Biochemist: The target is a bacterial YbjN domain-containing protein and the binder is a nanobody, each numbered sequentially along its chain.

Target sequence: MALIESTRVHRISPLDVVERMAAGNNWPFERAGEDEIGLVVTGRWTNYQVSFTWMNEIETLHLACAFDMKVPEPRLADVQKLIAMINEQMWIGHFDVWTQNGVIMFRHALVLAGGVAASGRQCEAVLATALDSCERYFPAGEA

Starting nanobody: QVQLQESGGGLVQPGGSLRLSCAASGTTLALHLVGWYRQAPGKERELVASIITVLLKSYAESVEGRFTISRDNVKNTLYLQMNSLKPEDTAMYYCRDHNTDSWGQGTQVTVSS

Backbone model:
């Protein structure tokens, strides 16, 4: 009977990379289970609530970036049209408005399929793009 | 087909605690807007709490500070931790997934001495 078992390679979670990035920048963060981390990032106009979610089955790290603004129902159609025009100008990520609660967020997914590890520089780059986009198109939380 | 199944309701004394669960099948709750609603006898169904992400949670004013919504994406389950329960919290509690426009069948919470 073999007493030596093969050691499973411990895969570094992409969220561990995000956590180290948050700690290195002194951003408050909160882990939720094994698959989500939330960060509060200070921007030029406001604080942003940033969530990274690891979707293990499709090996994808999803970023959502929201700010403290809710679109009233009568303005949803106008905001959706504005967002469509903004998205035409964007190469990385896109904006959505969630019609049920009026929240606007920037979203982008980093596909790591094929055994690719997330790097700190990739996570920083996608976060910087999200913040730049939010501040460019929604200064001071304006729709 | 999407199914949401609530559990964890019951009878509890004022000041007590309960934890509600909503197990989902036929969809994933990750990155969905999901929430808990309640309906007391003779009243309209009202939002209690909702969550999109760990940082994007919303609570009715009447439960803020006492209730906590959370989600376990691995178990595909939404939770509502209810502390410091009051008689006015007595209601049928429903889980809703807004992205699939789905409701559970409800679980009864009764707060009385």
């Amino acid at each position: 009977m073999a007493l030596i078992e093969s050691t499973r390679v411990h895969r570094i979670s992409p969220l561990d990379v995000v956590e180290r990035m948050a700690a290195g920048n002194n951003w408050p963060f909160e882990r939720a289970g094994e698959d989500e981390i939330g960060l509060v990032v200070t921007g030029r106009w406001t604080n942003y609530q940033v969530s990274f979610t690891w979707m293990n089955e499709i090996e994808t790290l999803h970023l959502a970036c929201a700010f403290d603004m809710k679109v009233p129902e009568p303005r949803l159609a106008d905001v959706q049209k504005l967002i469509a025009m903004i998205n035409e100008q964007m190469w990385i990520g896109h904006f959505d408005v969630w019609t049920q609660n009026g929240v606007i967020m920037f979203r982008h997914a980093l596909v790591l399929a094929g055994g690719v590890a997330a790097s700190g520089r990739q996570c920083e780059a996608v976060l910087a793009t999200a913040l730049d986009s939010c501040e460019r198109y929604f200064p001071a939380g304006e729709a | 087909q999407v199914q949401l199944q609530e559990s964890g309701g019951g009878l509890v004394q004022p000041g007590g605690s309960l934890r509600l669960s909503c197990a989902a099948s036929g969809t994933t709750l990750a990155l969905h807007l999901v929430g808990w609603y309640r309906q007391a006898p003779g009243k309209e169904r009202e939002l209690v709490a909702s969550i999109i992400t760990v940082l994007l949670k919303s609570y009715a004013e009447s439960v803020e500070g006492r209730f906590t919504i959370s989600r376990d994406n691995v178990k595909n389950t939404l939770y509502l931790q209810m502390n410091s329960l009051k008689p006015e919290d007595t209601a049928m509690y429903y889980c809703r997934d807004h992205n699939t426009d789905s409701w559970g069948q409800g679980t009864q919470v009764t707060v009385s001495s």

Structural biologist: None of these nanobodies has been made or assayed, so structures and binding effects alike are predictions.

Biochemist: What does A30Q, in CDR1, do?

Structural biologist: Predicted binding is stronger. Ala30 has no lasting contact with the target, whereas glutamine hydrogen-bonds to the target's Asp35 and Trp54 backbone and lies against its Thr53 and Met55. The longer side chain and its amide seem to reach partners that a methyl group cannot. Gln30 joins the parent sequence, the best so far, against which each new variant is judged.

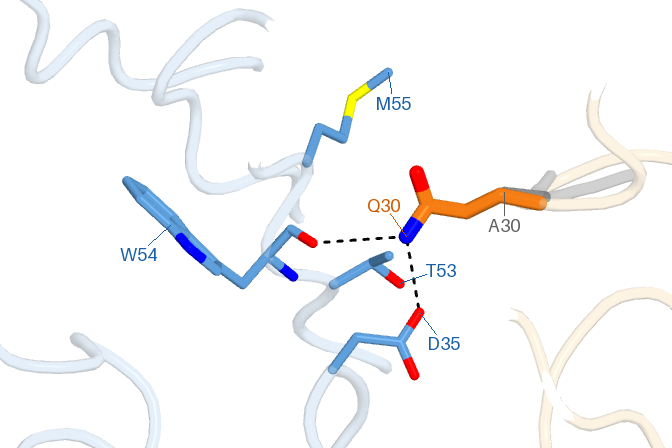
A30Q, with the old side chain in gray, the new one in orange, and target Asp35, Thr53, Trp54 and Met55 in blue. Only one of the repeated predictions is pictured each time, with dashes for its possible hydrogen bonds; a bond that most other predictions lack is treated as absent in the text.

Biochemist: How about L31M in CDR1 together with V54T in CDR2?

Structural biologist: This pair is predicted to bind far more weakly and is dropped. In the parent sequence, Leu31 rests against target Thr53, Met55 and His62, while Val54 meets target Glu30, Ala32 and Glu36, with a backbone hydrogen bond to the last. The variant cannot be placed reliably on the target, and neither mutation can be blamed individually.

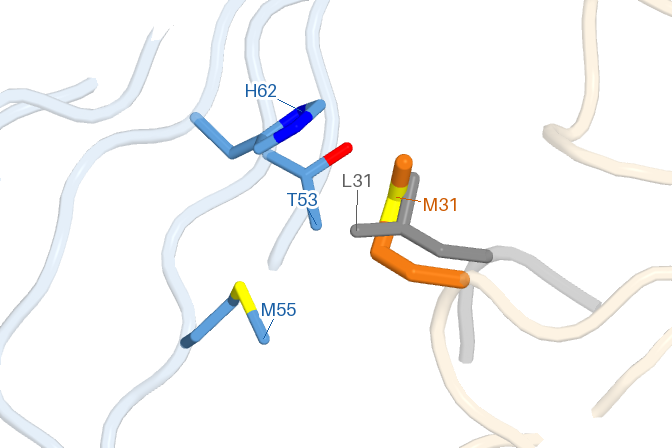
L31M, shown with target Thr53, Met55 and His62.

Biochemist: And H98F, in CDR3?

Structural biologist: Predicted binding is about the same, so the binder keeps His98. Histidine touches target Gln100 and hydrogen-bonds to it. Phenylalanine preserves the contact without the bond, which suggests that the bond contributes little.

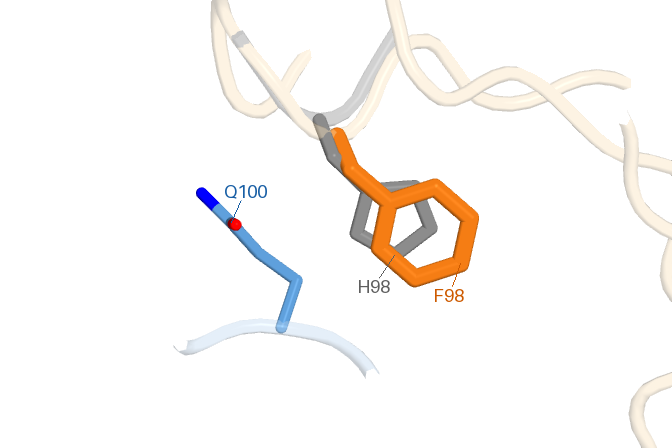
H98F, shown with target Gln100.

Biochemist: What happens with L31R?

Structural biologist: Predicted binding is much weaker, and Leu31 stays. No dependable arrangement of the complex emerges, so arginine's contacts are unknown. A long, charged side chain may be a poor match for leucine's place against target Thr53, Met55 and His62.

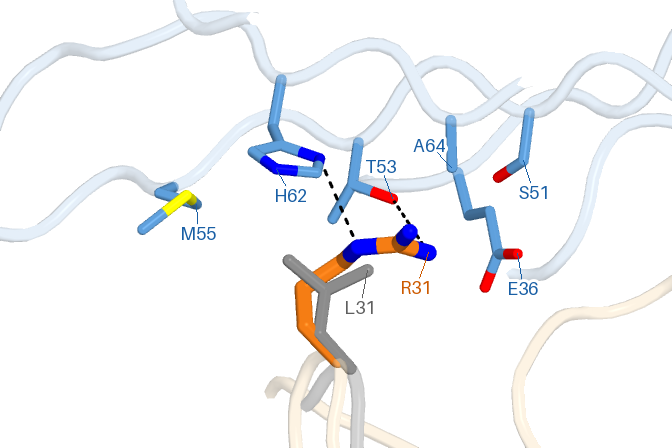
L31R, with target residues including Thr53, Met55 and His62.

Biochemist: And removing that side chain, with L31G?

Structural biologist: That weakens predicted binding too, though less severely. Glycine only grazes target Met55, giving up the target's Thr53 and His62. New contacts elsewhere, including a hydrogen bond from binder Ser50 to target Gln100, apparently cannot replace leucine's nonpolar bulk, so leucine remains.

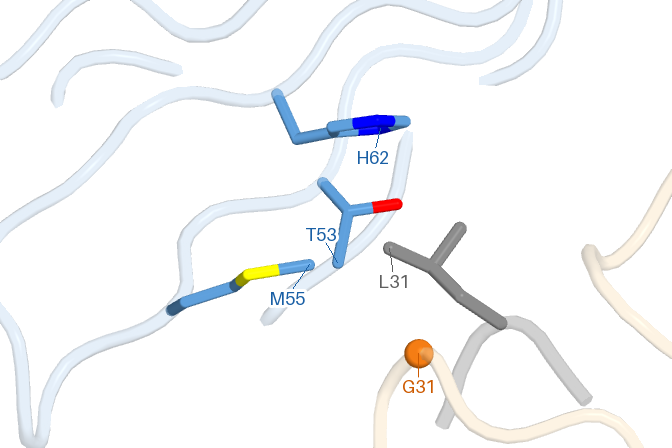
L31G, shown with target Thr53, Met55 and His62.

Biochemist: What comes of L55F, in CDR2?

Structural biologist: Stronger binding is predicted, and Phe55 enters the parent sequence. Leucine touches target Gly38, Leu39 and Gln49. The ring gives up Leu39 but adds the target's Glu30, Ala32, Glu36 and Ile37, so its broad face probably covers these strands better. Hydrogen bonds also appear from binder Thr53 to target Ser51 and from binder Asn73 to target Glu36.

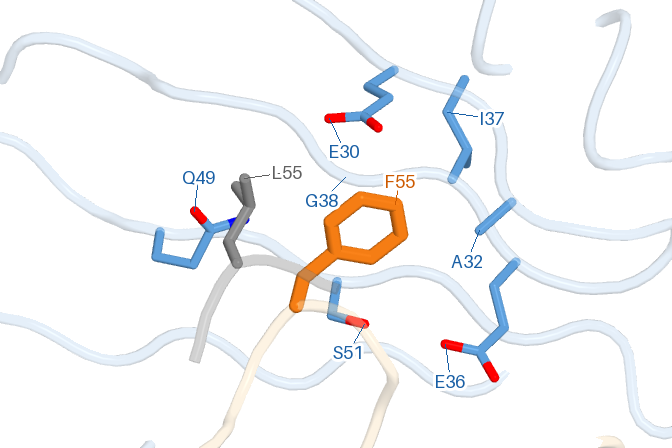
L55F, with target Glu30, Ala32, Glu36, Ile37, Gly38, Gln49 and Ser51.

Biochemist: How does S58D, in the same loop, fare?

Structural biologist: Its predicted binding is weaker, so Ser58 is retained. Serine sits against target Trp98 and Asn101 and hydrogen-bonds to the latter. Aspartate trades these for a salt bridge with target Lys70, and binder Ile52 loses target Met105. The new charge pair seems worth less than the fit it disturbs.

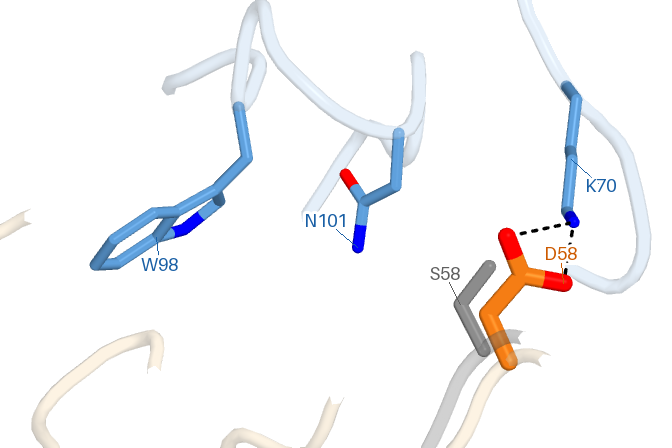
S58D, shown with target Lys70, Trp98 and Asn101.

Biochemist: What about T53W with K57R, both in CDR2?

Structural biologist: Together they make predicted binding far weaker, and neither is kept. Binder Thr53 hydrogen-bonds to target Ser51. Tryptophan loses that bond while spreading onto target Ala64, Ala66 and Met105, and binder Ile52, Phe55 and Leu56 all shed contacts. Position 57 goes from brushing target Trp98 to brushing target Glu30. Crowding by tryptophan is plausible, but the effects cannot be separated.

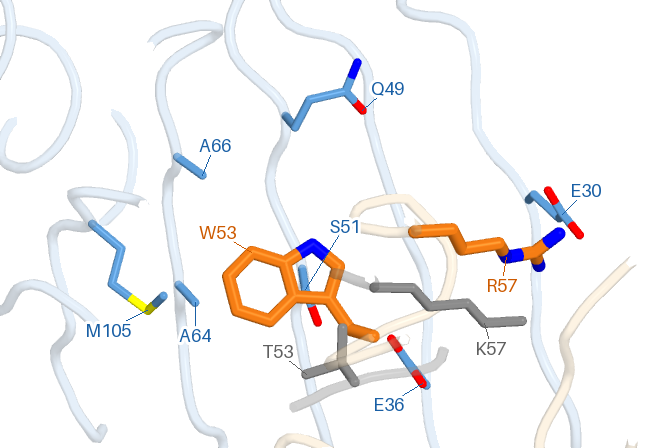
T53W and K57R, with target residues including Glu30, Ser51, Ala64, Ala66 and Met105.

Biochemist: What does L33N do in CDR1?

Structural biologist: It leaves predicted binding essentially unchanged. Leucine leans on target Trp98, whereas asparagine hydrogen-bonds to target Trp98 and Gln100. That looks like an even exchange of nonpolar contact for polar bonds, and the parent sequence stays as it is.

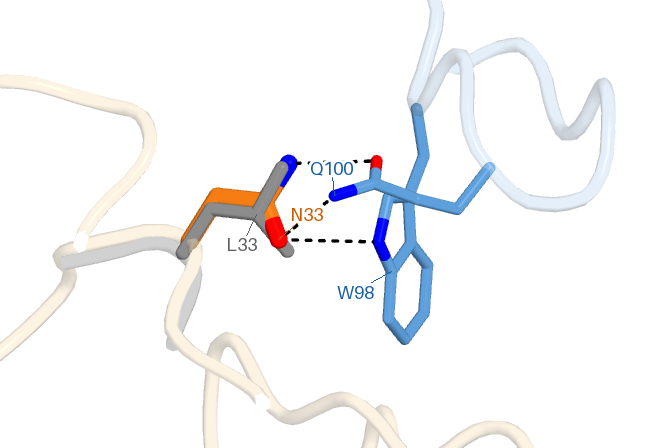
L33N, shown with target Trp98 and Gln100.

Biochemist: And I51F, in CDR2?

Structural biologist: The prediction is weaker binding, so Ile51 stays. Isoleucine only skims target Trp98, and phenylalanine has no persistent target contact. Meanwhile, target Glu36 swaps a hydrogen bond with binder Asn73 for a salt bridge with binder Arg71. These contacts do not clearly explain the loss.

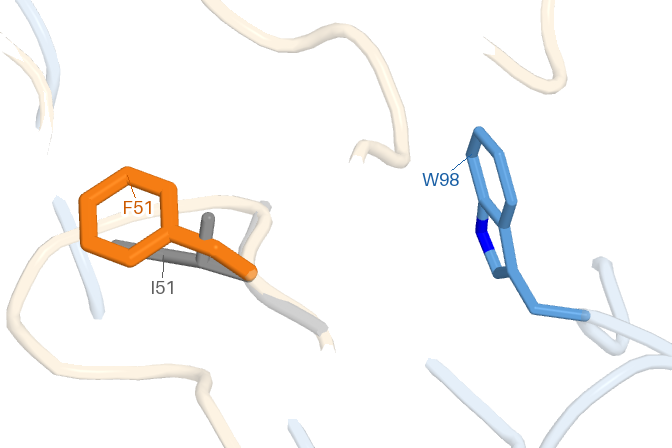
I51F, shown with target Trp98.

Biochemist: What is the effect of T53V?

Structural biologist: Predicted binding weakens, and the binder keeps Thr53. Valine is about the same size and still touches target Ser51, but has no hydroxyl to bond with it. Binder Phe55 also loses target Glu30, Ala32 and Glu36, so the hydrogen bond may help position the loop.

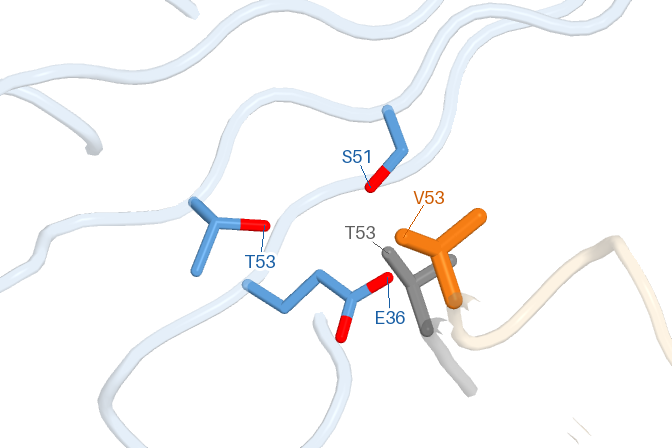
The binder's T53V, with the target's Glu36, Ser51 and Thr53.

Biochemist: Back in CDR1, what about Q30G?

Structural biologist: Far weaker binding is predicted. Glycine makes only glancing contact with target Met55, and the hydrogen bonds to target Asp35 and the Trp54 backbone vanish. As with alanine, the residue appears too short to span this site. Gln30 is retained.

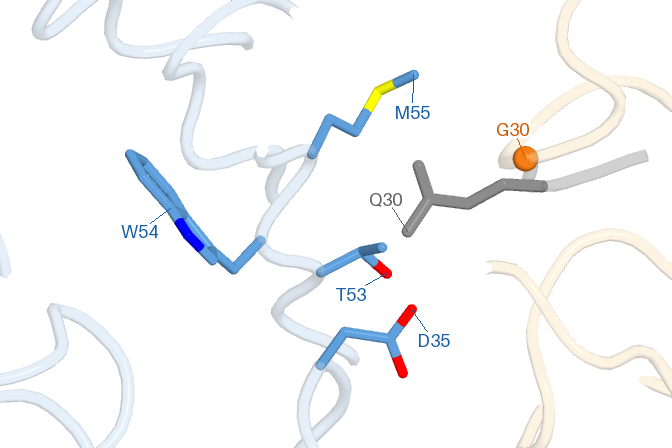
Q30G, shown with target Asp35, Thr53, Trp54 and Met55.

Biochemist: How does S50Q, in CDR2, compare?

Structural biologist: It is predicted to bind more weakly than the parent sequence and is set aside. Serine and glutamine both lie against target Trp98, but binder Phe55 and Leu56 lose touch with target Gln49. The larger side chain may shift the loop.

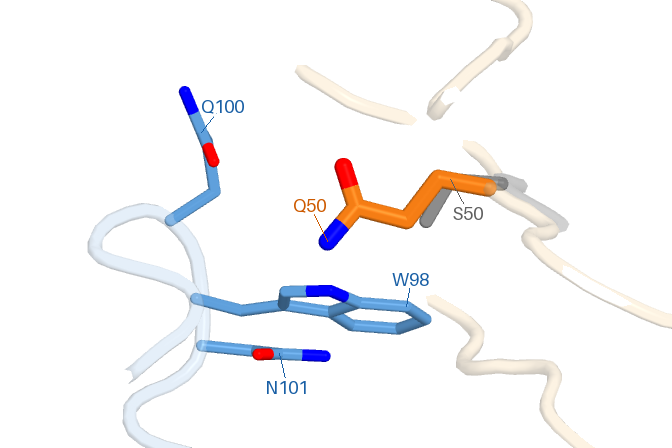
S50Q, shown with target Trp98, Gln100 and Asn101.

Biochemist: And L31H combined with I51L?

Structural biologist: Predicted binding is weaker, so both are left behind. His31 keeps target Thr53 and Met55 and hydrogen-bonds to target Asp35, but loses target His62. Its neighbor Gln30 also parts from the target's Thr53, Trp54 backbone and Met55. Leu51 lacks isoleucine's faint contact with target Trp98. Displacing Gln30 could be the cost, although either mutation may contribute.

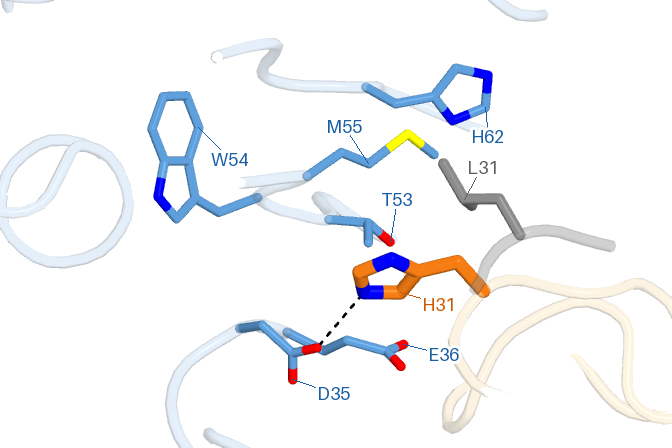
L31H, with target Asp35, Glu36, Thr53, Trp54, Met55 and His62.

Biochemist: What about L31V with H98P?

Structural biologist: This variant has weaker predicted binding and is not adopted. Val31 retains leucine's partners and adds a backbone hydrogen bond to target Arg107. Pro98 loses what is by now only a light touch on target Gln100, and binder Phe55 leaves target Gln49. Valine's shorter reach or proline's backbone constraint could matter, but the contacts do not settle which.

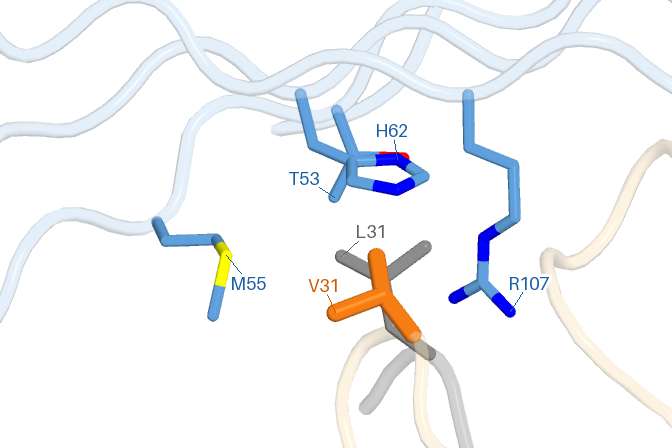
L31V, shown with target Thr53, Met55, His62 and Arg107.

Biochemist: What happens when L33N is paired with F55K?

Structural biologist: Predicted binding is stronger, and both pass into the parent sequence. Asn33 hydrogen-bonds to target Trp98 and Gln100 while still resting against Trp98, as leucine does. Lys55 keeps target Glu30, Gly38 and Gln49, exchanges the target's Ala32, Glu36 and Ile37 for its Leu39 and Val50, and forms a salt bridge with Glu30. Lysine offers both a hydrocarbon stem and a positive tip for this acidic patch. Since L33N alone changes little, the gain probably comes from F55K or from the combination.

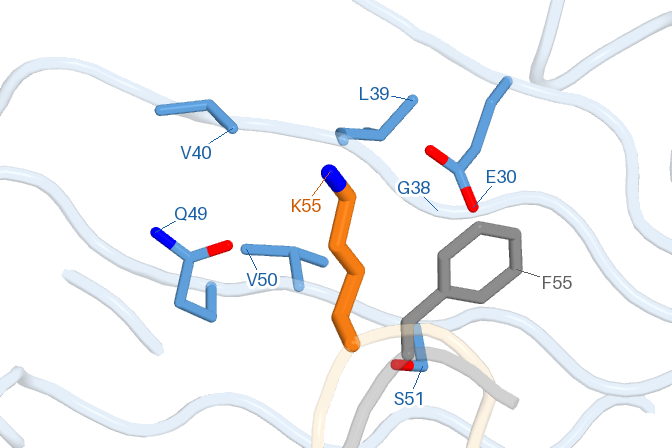
F55K, with target Glu30, Gly38, Leu39, Val40, Gln49, Val50 and Ser51.

Biochemist: And H98S?

Structural biologist: There is no appreciable change in predicted binding, so His98 stays. Histidine touches and hydrogen-bonds to target Gln100, while serine makes no sustained contact. As with phenylalanine here, the bond looks dispensable.

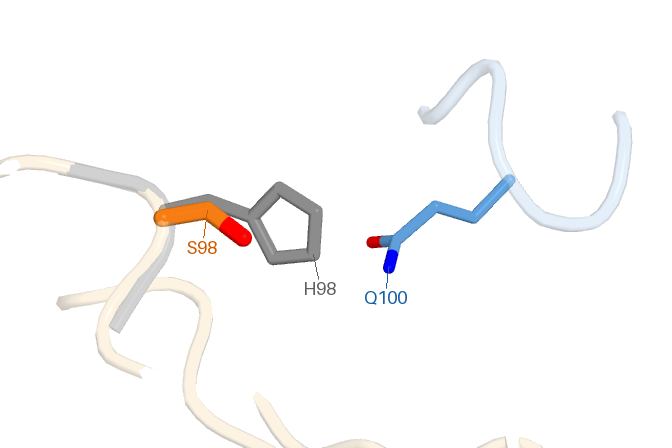
H98S, shown with target Gln100.

Biochemist: Which sequence comes out best overall?

Structural biologist: The one carrying A30Q, L33N and L55K relative to the start. Its predicted binding is far stronger than the starting nanobody's, though confidence in the modelled interface is only moderate.

Final nanobody: QVQLQESGGGLVQPGGSLRLSCAASGTTLQLHNVGWYRQAPGKERELVASIITVKLKSYAESVEGRFTISRDNVKNTLYLQMNSLKPEDTAMYYCRDHNTDSWGQGTQVTVSS

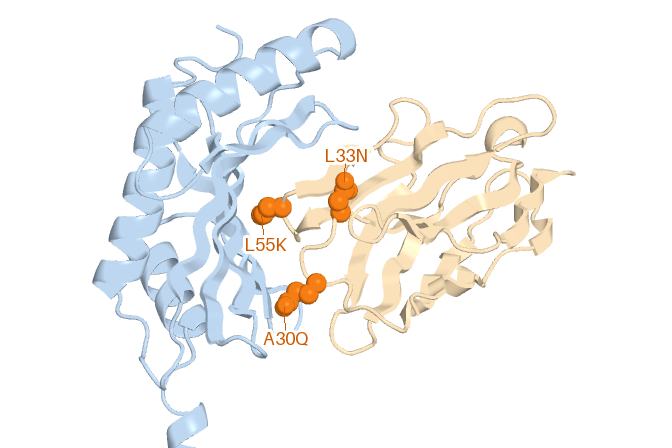
The whole final complex, with the target in pale blue, the binder in pale orange and the side chains that differ from the start as orange spheres.

Biochemist: So what does this target want from a binder?

Structural biologist: The predictions favor an interface carried by CDR1 and CDR2. In CDR1, they prefer a long polar side chain, glutamine, at position 30 to reach target Asp35 and the Trp54 backbone, and nonpolar leucine at 31 against target Thr53, Met55 and His62. Position 33 accepts leucine or asparagine beside target Trp98.

In CDR2, they favor threonine at 53 for its hydrogen bond to target Ser51, and small serines at 50 and 58 near target Trp98 and Asn101. At 55, phenylalanine improves on leucine, and lysine reaching target Glu30 does better still, at least alongside binder Asn33. Binder position 98, in CDR3, tolerates phenylalanine or serine.

They argue against glycine at binder positions 30 or 31, arginine at 31, phenylalanine at 51, valine at 53, glutamine at 50 and aspartate at 58. A new hydrogen bond or salt bridge is not enough by itself: the favored side chains make their polar bonds while also fitting closely against the target.